# Editing a minibinder against YtxJ

The target was YtxJ, a bacillithiol system redox-active protein from Paenibacillus.

Target sequence: MDMPVPLANAVEWEAAYDESFRQPLLVFKHSTQCSISSGAYDELSSWLEDAVTLSLKPVMVLVPENRIVADAIAERLLVKHESPQLLLVDGGKVSWSASHWRITYSTLDEHLGTHCEK

Starting sequence of the 77-residue minibinder: GIREILNTAIDTIDEVFDEGREGEYDPEFFENMRAMRELQGLYSREEILAMAEDPVQRREMRPAIRFMEEIYRRVNQ

Predicted structure:
């Protein structure tokens, strides 16, 4: 099961960022207290659960609890912080992103499908 | 049902932007309302309602529907 690995601090973020130079990183900024974000989480979870083979590494940042990490991600990657937000990071650069209501199973399948075998 | 929920939520969002009531919400909640206005720019109210009533299309809108349900709950608490 390739559920997103939580990032709780800068050390874990730096390690994930470094991994993006070897395998694409999928960063999910999530809030458990936000209904739109819980909907996005369910969509992402369903998409990940359908994968037989996954060639990207999903990670998650809990925005209320770890805002400093979420801000560091936005600063490093030069993208506006949004929540919920998905960022596909290839070699330290964002190649695709989606935020808010746009985080749906079909959007993931359309834009990330090359990283997933079902 | 779902039509009442969505109509209430859409009316609420429209009022927030028409009357400049952003200060009544925390910034993240307001940003999600702003994102919903983008959806309203792509689809009419009747299209949004029809999509929500169709079991297949409703799944494509899960984050939006959950947000509108939350707005409805806040209005009716």

The site on YtxJ combined a helical stretch from Ser35 to Glu43 with loops carrying Ser83, His100, Trp101 and Arg102. In the starting design, binder helix 2 lay mainly against the loops, while binder helix 4 ran along the helical stretch. Nothing here was measured: all structures and binding effects were computational predictions. Each set of edits was made on the best design so far, called the working design, and compared with it.

## Design 1: Arg59→Ile and Glu60→Asp

With Arg59→Ile and Glu60→Asp in helix 4, predicted engagement with the target faded sharply. Arg59 had only grazed target Glu43, whereas Glu60 had hydrogen-bonded to target Ser106. The shorter aspartate may have fallen short of that serine, but there was no reliable model of the complex to check. The starting design stayed.

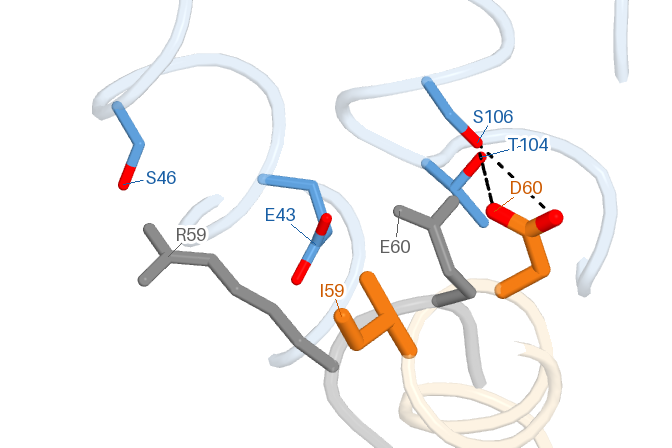
Arg59→Ile and Glu60→Asp near target Glu43 and Ser106, with old side chains in gray, new ones in orange and target residues in blue. Each close-up shows one of several predicted models, with close polar atoms joined by dashes; only those that persist from model to model count as bonds in the text.

## Design 2: Met36→Arg and Arg62→Met

The binder took Met36→Arg in helix 2 and Arg62→Met in helix 4, and a large predicted impairment followed. Met36 had rested on target Trp101, and Arg62 had formed a salt bridge with target Glu43. The edits put a charge into a hydrophobic contact and took one from an ion pair. Either could explain why the binder could no longer be placed with confidence.

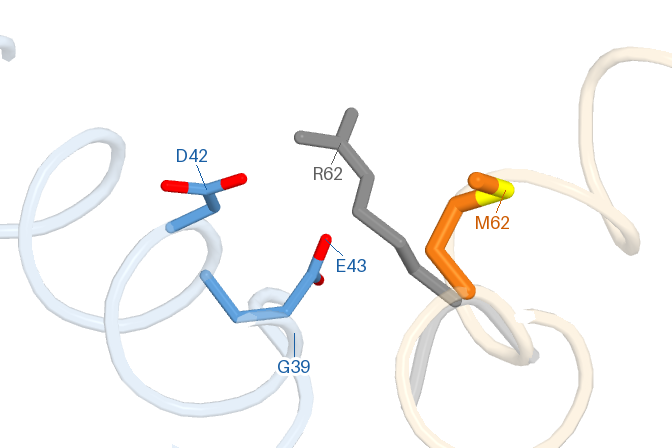
Arg62→Met, overlaid on the earlier pose, near target Gly39, Asp42 and Glu43.

## Design 3: Glu38→Ile and Arg62→Gly

The design bearing Glu38→Ile in helix 2 and Arg62→Gly was predicted to associate far less readily than the working design. Neither replacement could maintain the original salt bridges, to target Arg102 and Glu43 respectively, and glycine may also have loosened helix 4. No dependable binding mode emerged.

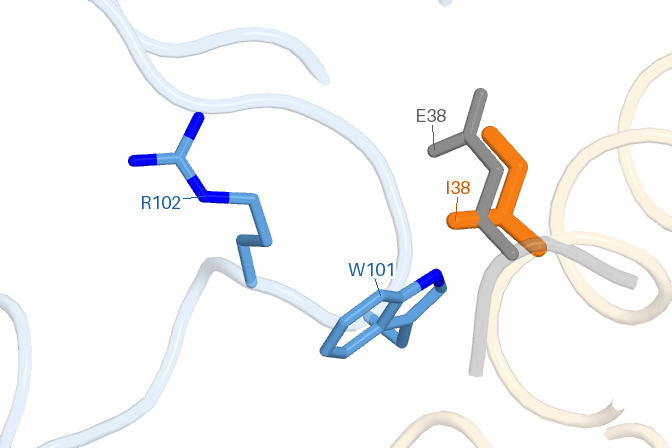
Glu38→Ile beside target Trp101 and Arg102.

## Design 4: Asn32→Met and Pro63→Asn

Carrying Asn32→Met and Pro63→Asn, the modelled complex appeared much less stable. From helix 2, Asn32 had touched target Ile36 and hydrogen-bonded to target His100 and the Ser83 backbone. From helix 4, Pro63 had sat against target Gly39 and Glu43. The new arrangement was uncertain, but losing either the amide's bonds or the ring's compact fit could have been costly.

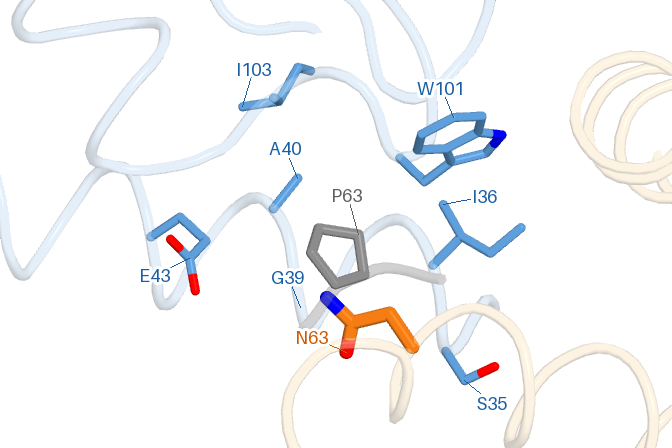
Pro63→Asn among target Ile36, Gly39, Glu43 and Trp101.

## Design 5: Asn32→Trp and Ala35→Phe

The complex formed with Asn32→Trp and Ala35→Phe was predicted to be far looser. Ala35, a helical turn from Asn32, had nestled against target His100, its backbone hydrogen-bonded to target Trp101. Two large aromatics probably prevented so close an approach, although the model was too uncertain to show a clash. The starting design remained the working design.

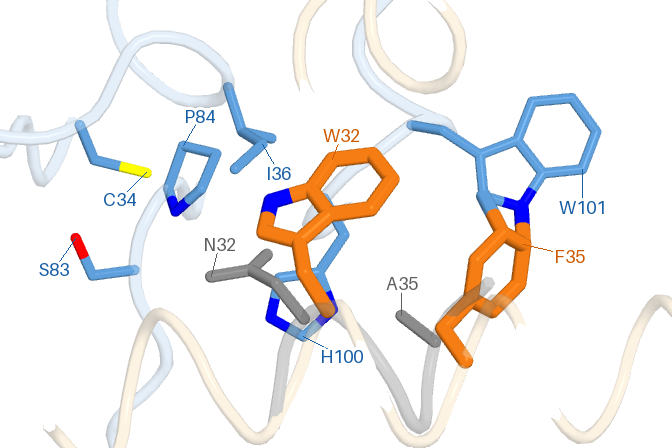
Asn32→Trp and Ala35→Phe near target Ile36, Ser83, His100 and Trp101.

## Design 6: Ala35→Ser and Arg62→Asn

With Ala35→Ser and Arg62→Asn, predicted engagement intensified. Binder Ser35 preserved both the packing against target His100 and the backbone bond to Trp101. Asn62 replaced the salt bridge to target Glu43 with a hydrogen bond, while binder Asn32 lost its bond to the target Ser83 backbone. These contacts suggested that both new residues fitted, but did not explain the gain. Both edits were carried forward.

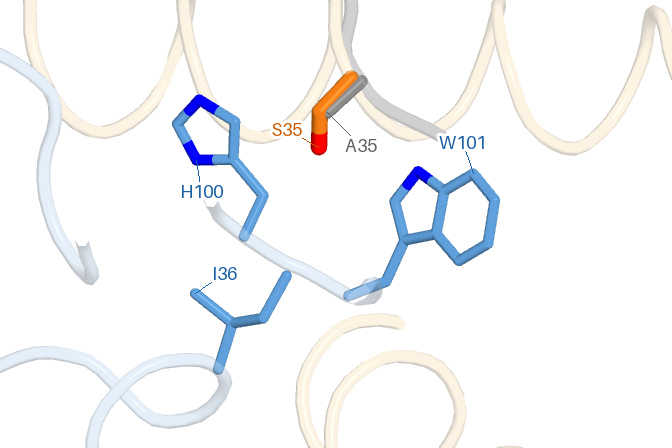
Ala35→Ser beside target Ile36, His100 and Trp101.

## Design 7: Ser35→Thr and Ala64→Asn

The edits Ser35→Thr and Ala64→Asn brought a severe impairment in computed binding. Binder Ser35 had lain against target His100, and Ala64 in helix 4 had just brushed target Trp101. Both edits added bulk near the same target loop, so crowding was plausible, though no trustworthy structure resulted. Neither was kept.

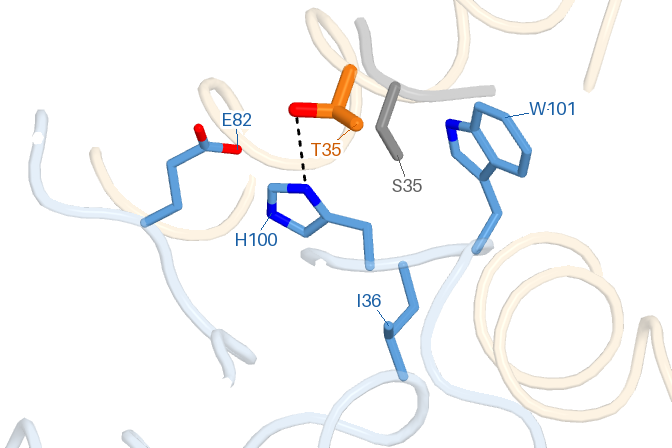
Ser35→Thr near target Glu82, His100 and Trp101.

## Design 8: Asn62→Ser and Pro63→Ala

With Asn62→Ser and Pro63→Ala, the binder was expected to associate much less readily. Serine may have been too short to keep Asn62's hydrogen bond to target Glu43, and alanine offered less surface than proline to target Gly39 and Glu43. The binder found no convincing position, and the edits were dropped.

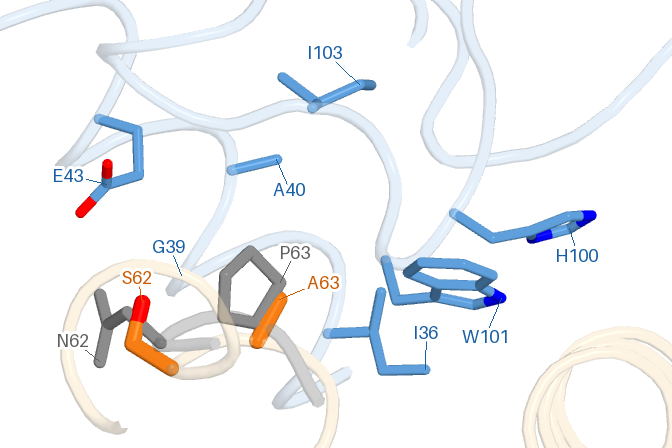
Asn62→Ser and Pro63→Ala near target Gly39, Ala40 and Glu43.

## Design 9: Asn32→Trp and Ser35→Met

Carrying Asn32→Trp and Ser35→Met, the modelled complex appeared far less stable than with the working design. Both original residues had contacted target His100, and the new contacts could not be assigned. As in design 5, two large side chains had replaced small ones, again suggesting limited room without showing which position was responsible.

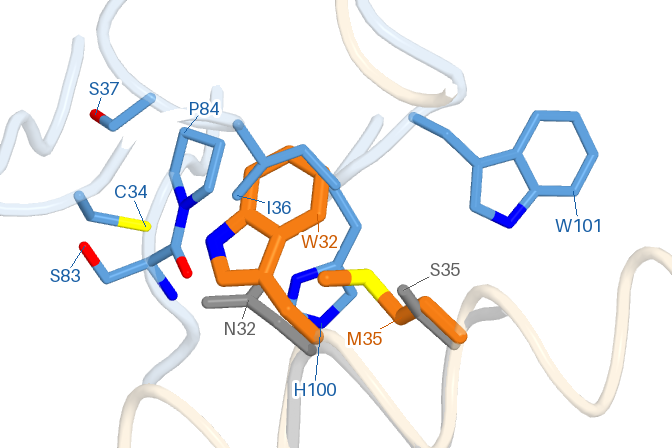
Asn32→Trp and Ser35→Met, overlaid on the earlier pose, near target Ile36, Ser83 and His100.

## Design 10: Asn62→Lys and Arg66→Asn

The complex bearing Asn62→Lys and Arg66→Asn in helix 4 was predicted to be much looser. Arg66 had stretched across target Ser35, Gly39 and Asp42, forming a salt bridge with the aspartate. Asn66 reached only target Ser35, through packing and hydrogen bonds. Lys62 gave up the bond to target Glu43 and paired with Asp42 instead. Supplying that salt bridge from another position apparently did not make up for the losses, and the working design stood.

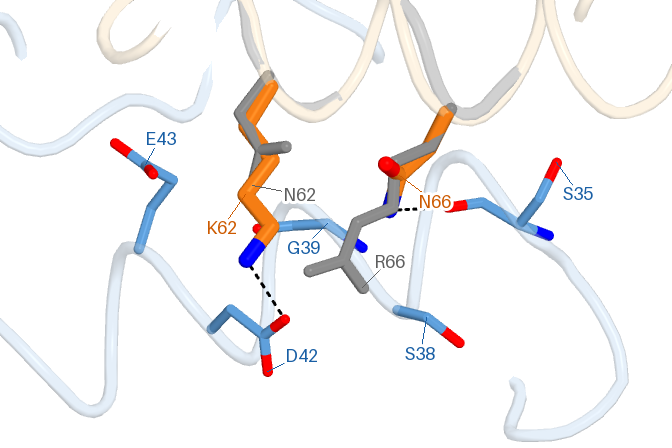
Asn62→Lys and Arg66→Asn along target Ser35, Gly39, Asp42 and Glu43.

## Design 11: Asn32→Leu and Ser35→Asp

With Asn32→Leu and Ser35→Asp, predicted engagement fell steeply. Leucine, though close to asparagine in size, could not reproduce its hydrogen bond to target His100. Aspartate brought a charge to the close contact with target His100 and Trp101, where shedding water could be expensive. The binding geometry was unresolved, so both explanations remained conjecture.

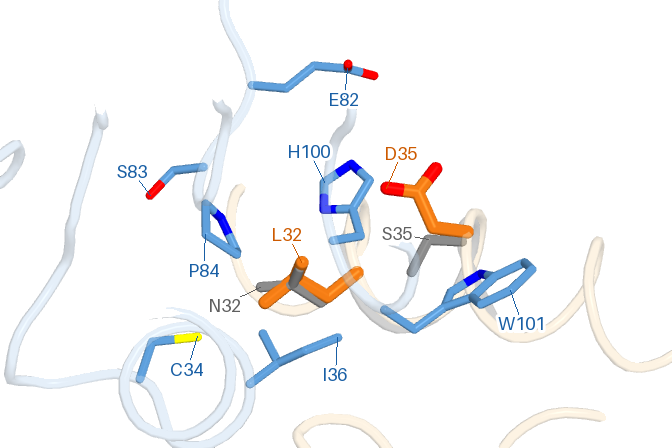
Asn32→Leu and Ser35→Asp, overlaid on the earlier pose, near target Ile36, Glu82, His100 and Trp101.

## Design 12: Leu42→Ile and Met61→Leu

The binder took Leu42→Ile in helix 2 and Met61→Leu in helix 4, and predicted binding was enhanced. Ile42 leaned on target Trp101 as leucine had, and position 61 made no lasting target contact before or after. Elsewhere, binder Met36 regained its packing against target Trp101 and Pro63 picked up target Thr104, while Asn32 lost its bond to target His100. The helices may have settled differently, though neither edit could be credited alone. Both joined the working design.

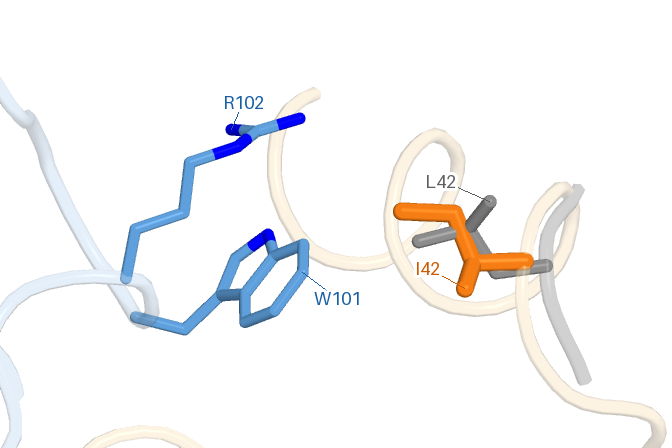
Leu42→Ile beside target Trp101 and Arg102.

## Design 13: Pro63→Ile and Glu70→Tyr

The design with Pro63→Ile and Glu70→Tyr in helix 4 was predicted to associate far less readily. Ile63 kept proline's contact with target Gly39 but exchanged target Glu43 and Thr104 for Ile36, Ala40, Trp101 and Ile103. Glu70 had skimmed target Ser35, whereas Tyr70 found no steady partner. Despite its hydrophobic contacts, the branched isoleucine may have altered how the helix sat. Neither edit was retained.

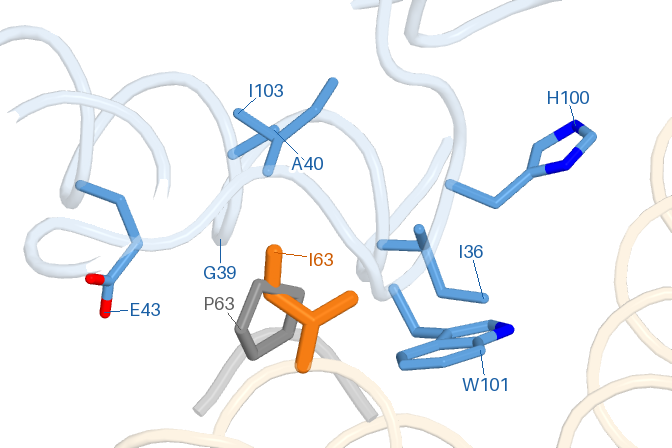
Pro63→Ile among target Ile36, Gly39, Ala40, Trp101 and Ile103.

## Design 14: Asn62→Tyr and Pro63→Trp

Carrying Asn62→Tyr and Pro63→Trp, the computed complex appeared much less stable. Tyr62 spread over target Gly39, Asp42 and Glu43, hydrogen-bonding to Asp42 in place of Glu43. Trp63 kept target Gly39 but left Glu43 and Thr104 for Ala40, Pro84, His100 and Trp101. Binder Arg66 also came away from target Gly39, suggesting that the added bulk had displaced helix 4.

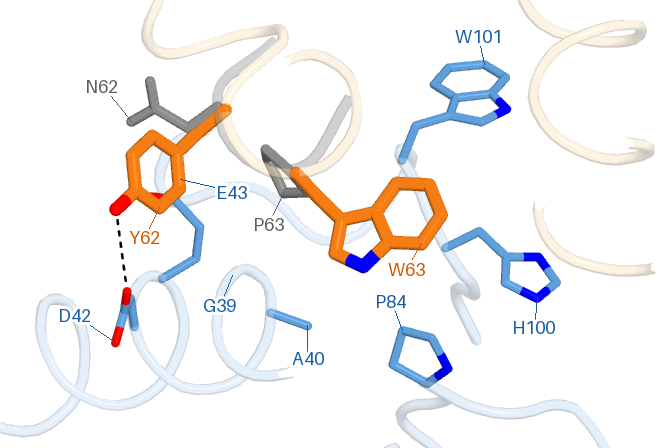
Asn62→Tyr and Pro63→Trp near target Gly39, Asp42, Pro84 and Trp101.

## Design 15: Arg59→Lys and Ala64→Gly

The complex formed with Arg59→Lys and Ala64→Gly was predicted to be looser. Both positions made only glancing contacts before and after, 59 around target Glu43 and Thr104, and 64 around target Trp101. Binder Glu38, however, lost its salt bridge to target Arg102. Glycine may have made helix 4 more flexible, but the local contacts gave no clear cause. The edits were set aside.

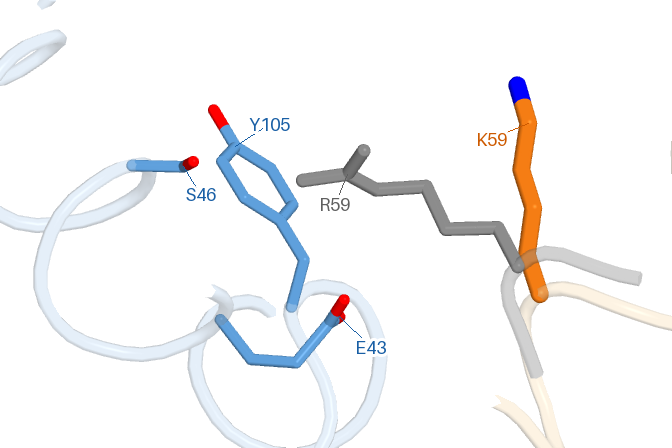
Arg59→Lys near target Glu43, Ser46 and Tyr105.

## Design 16: Ser35→Val and Ala64→Ile

With Ser35→Val and Ala64→Ile, predicted engagement weakened greatly. The serine had fitted against target His100, and the alanine had lightly touched target Trp101. Their β-branched replacements were bulkier and may have crowded that loop, much as suspected in design 7. The model gave no reliable placement, and the working design was unchanged.

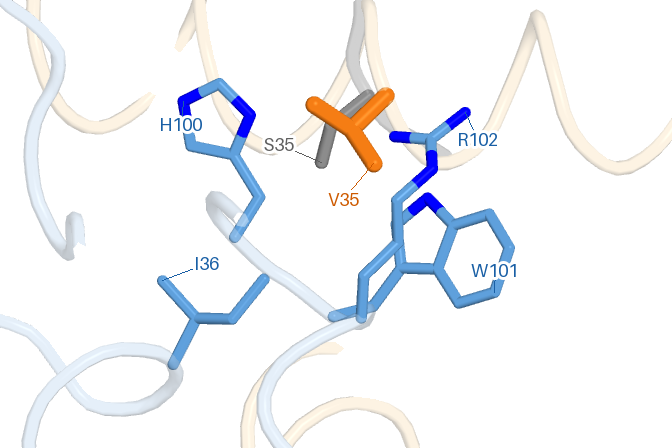
Ser35→Val, overlaid on the earlier pose, beside target His100, Trp101 and Arg102.

## Design 17: Asn32→Gln and Asn62→His

The edits Asn32→Gln and Asn62→His enhanced computed binding. Gln32 kept the contact with target Ile36 and, perhaps through its extra methylene, restored the hydrogen bond to the target Ser83 backbone. Whereas Asn62 had engaged only target Glu43, His62 covered Gly39, Asp42 and Glu43 and moved its hydrogen bond to Asp42.

Binder Glu28 also gained a salt bridge to target Arg67 and a hydrogen bond to His81. Binder Glu70 settled against target Ser35, although Arg66 lost contact with target Gly39. The benefit could have come from either edit or both, and both were kept.

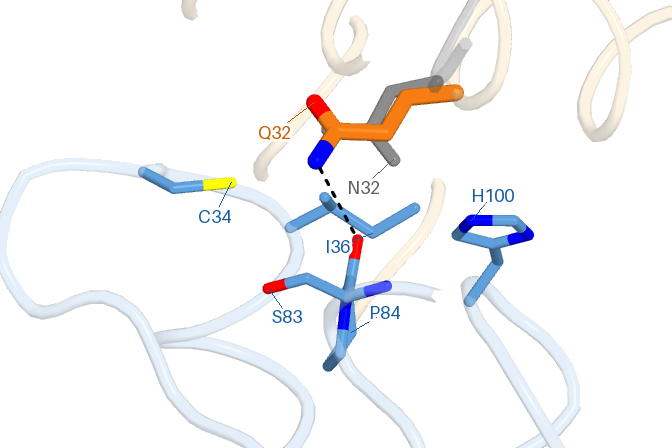
Asn32→Gln near target Ile36, Ser83, Pro84 and His100.

## The final design

Design 17 was the best overall, with a confidently modelled interface and far better predicted binding than the start. Its net edits were Asn32→Gln, Ala35→Ser, Leu42→Ile, Met61→Leu and Arg62→His.

Final sequence: GIREILNTAIDTIDEVFDEGREGEYDPEFFEQMRSMRELQGIYSREEILAMAEDPVQRRELHPAIRFMEEIYRRVNQ

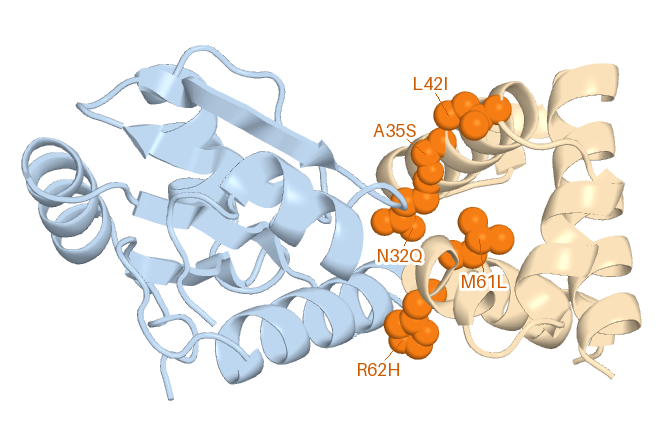
The whole final complex, with the target in pale blue, the binder in pale orange and side chains that differ from the start as orange spheres.

## What YtxJ wants from a binder

Because the edits came in pairs, preferences at single positions were inferences. On helix 2, the predictions favored hydrophobic Met36, Leu39 and Ile42 around target Trp101. Acidic residues held the nearby charges, Glu38 pairing with target Arg102 and Glu28 with target Arg67. Binder position 35 suited a small side chain, alanine or serine, against target His100, and position 32 suited an amide within reach of the target Ser83 backbone. Every design with a larger residue at 35 or a hydrophobic one at 32 fared far worse.

On helix 4, the predictions favored Pro63 against target Gly39, alanine at 64, and Arg66 paired with target Asp42. Phe67 covered target Ile36, while Glu60 and Glu70 hydrogen-bonded to target Ser106 and Ser35, respectively. Position 62 accommodated arginine, asparagine or histidine, each bonding to target Asp42 or Glu43, although similar bonds from lysine and tyrosine did not rescue their designs. The models argued against giving up the binder's salt bridges at 38 and 66, and against replacing Pro63, even with a larger side chain that touched more of the target.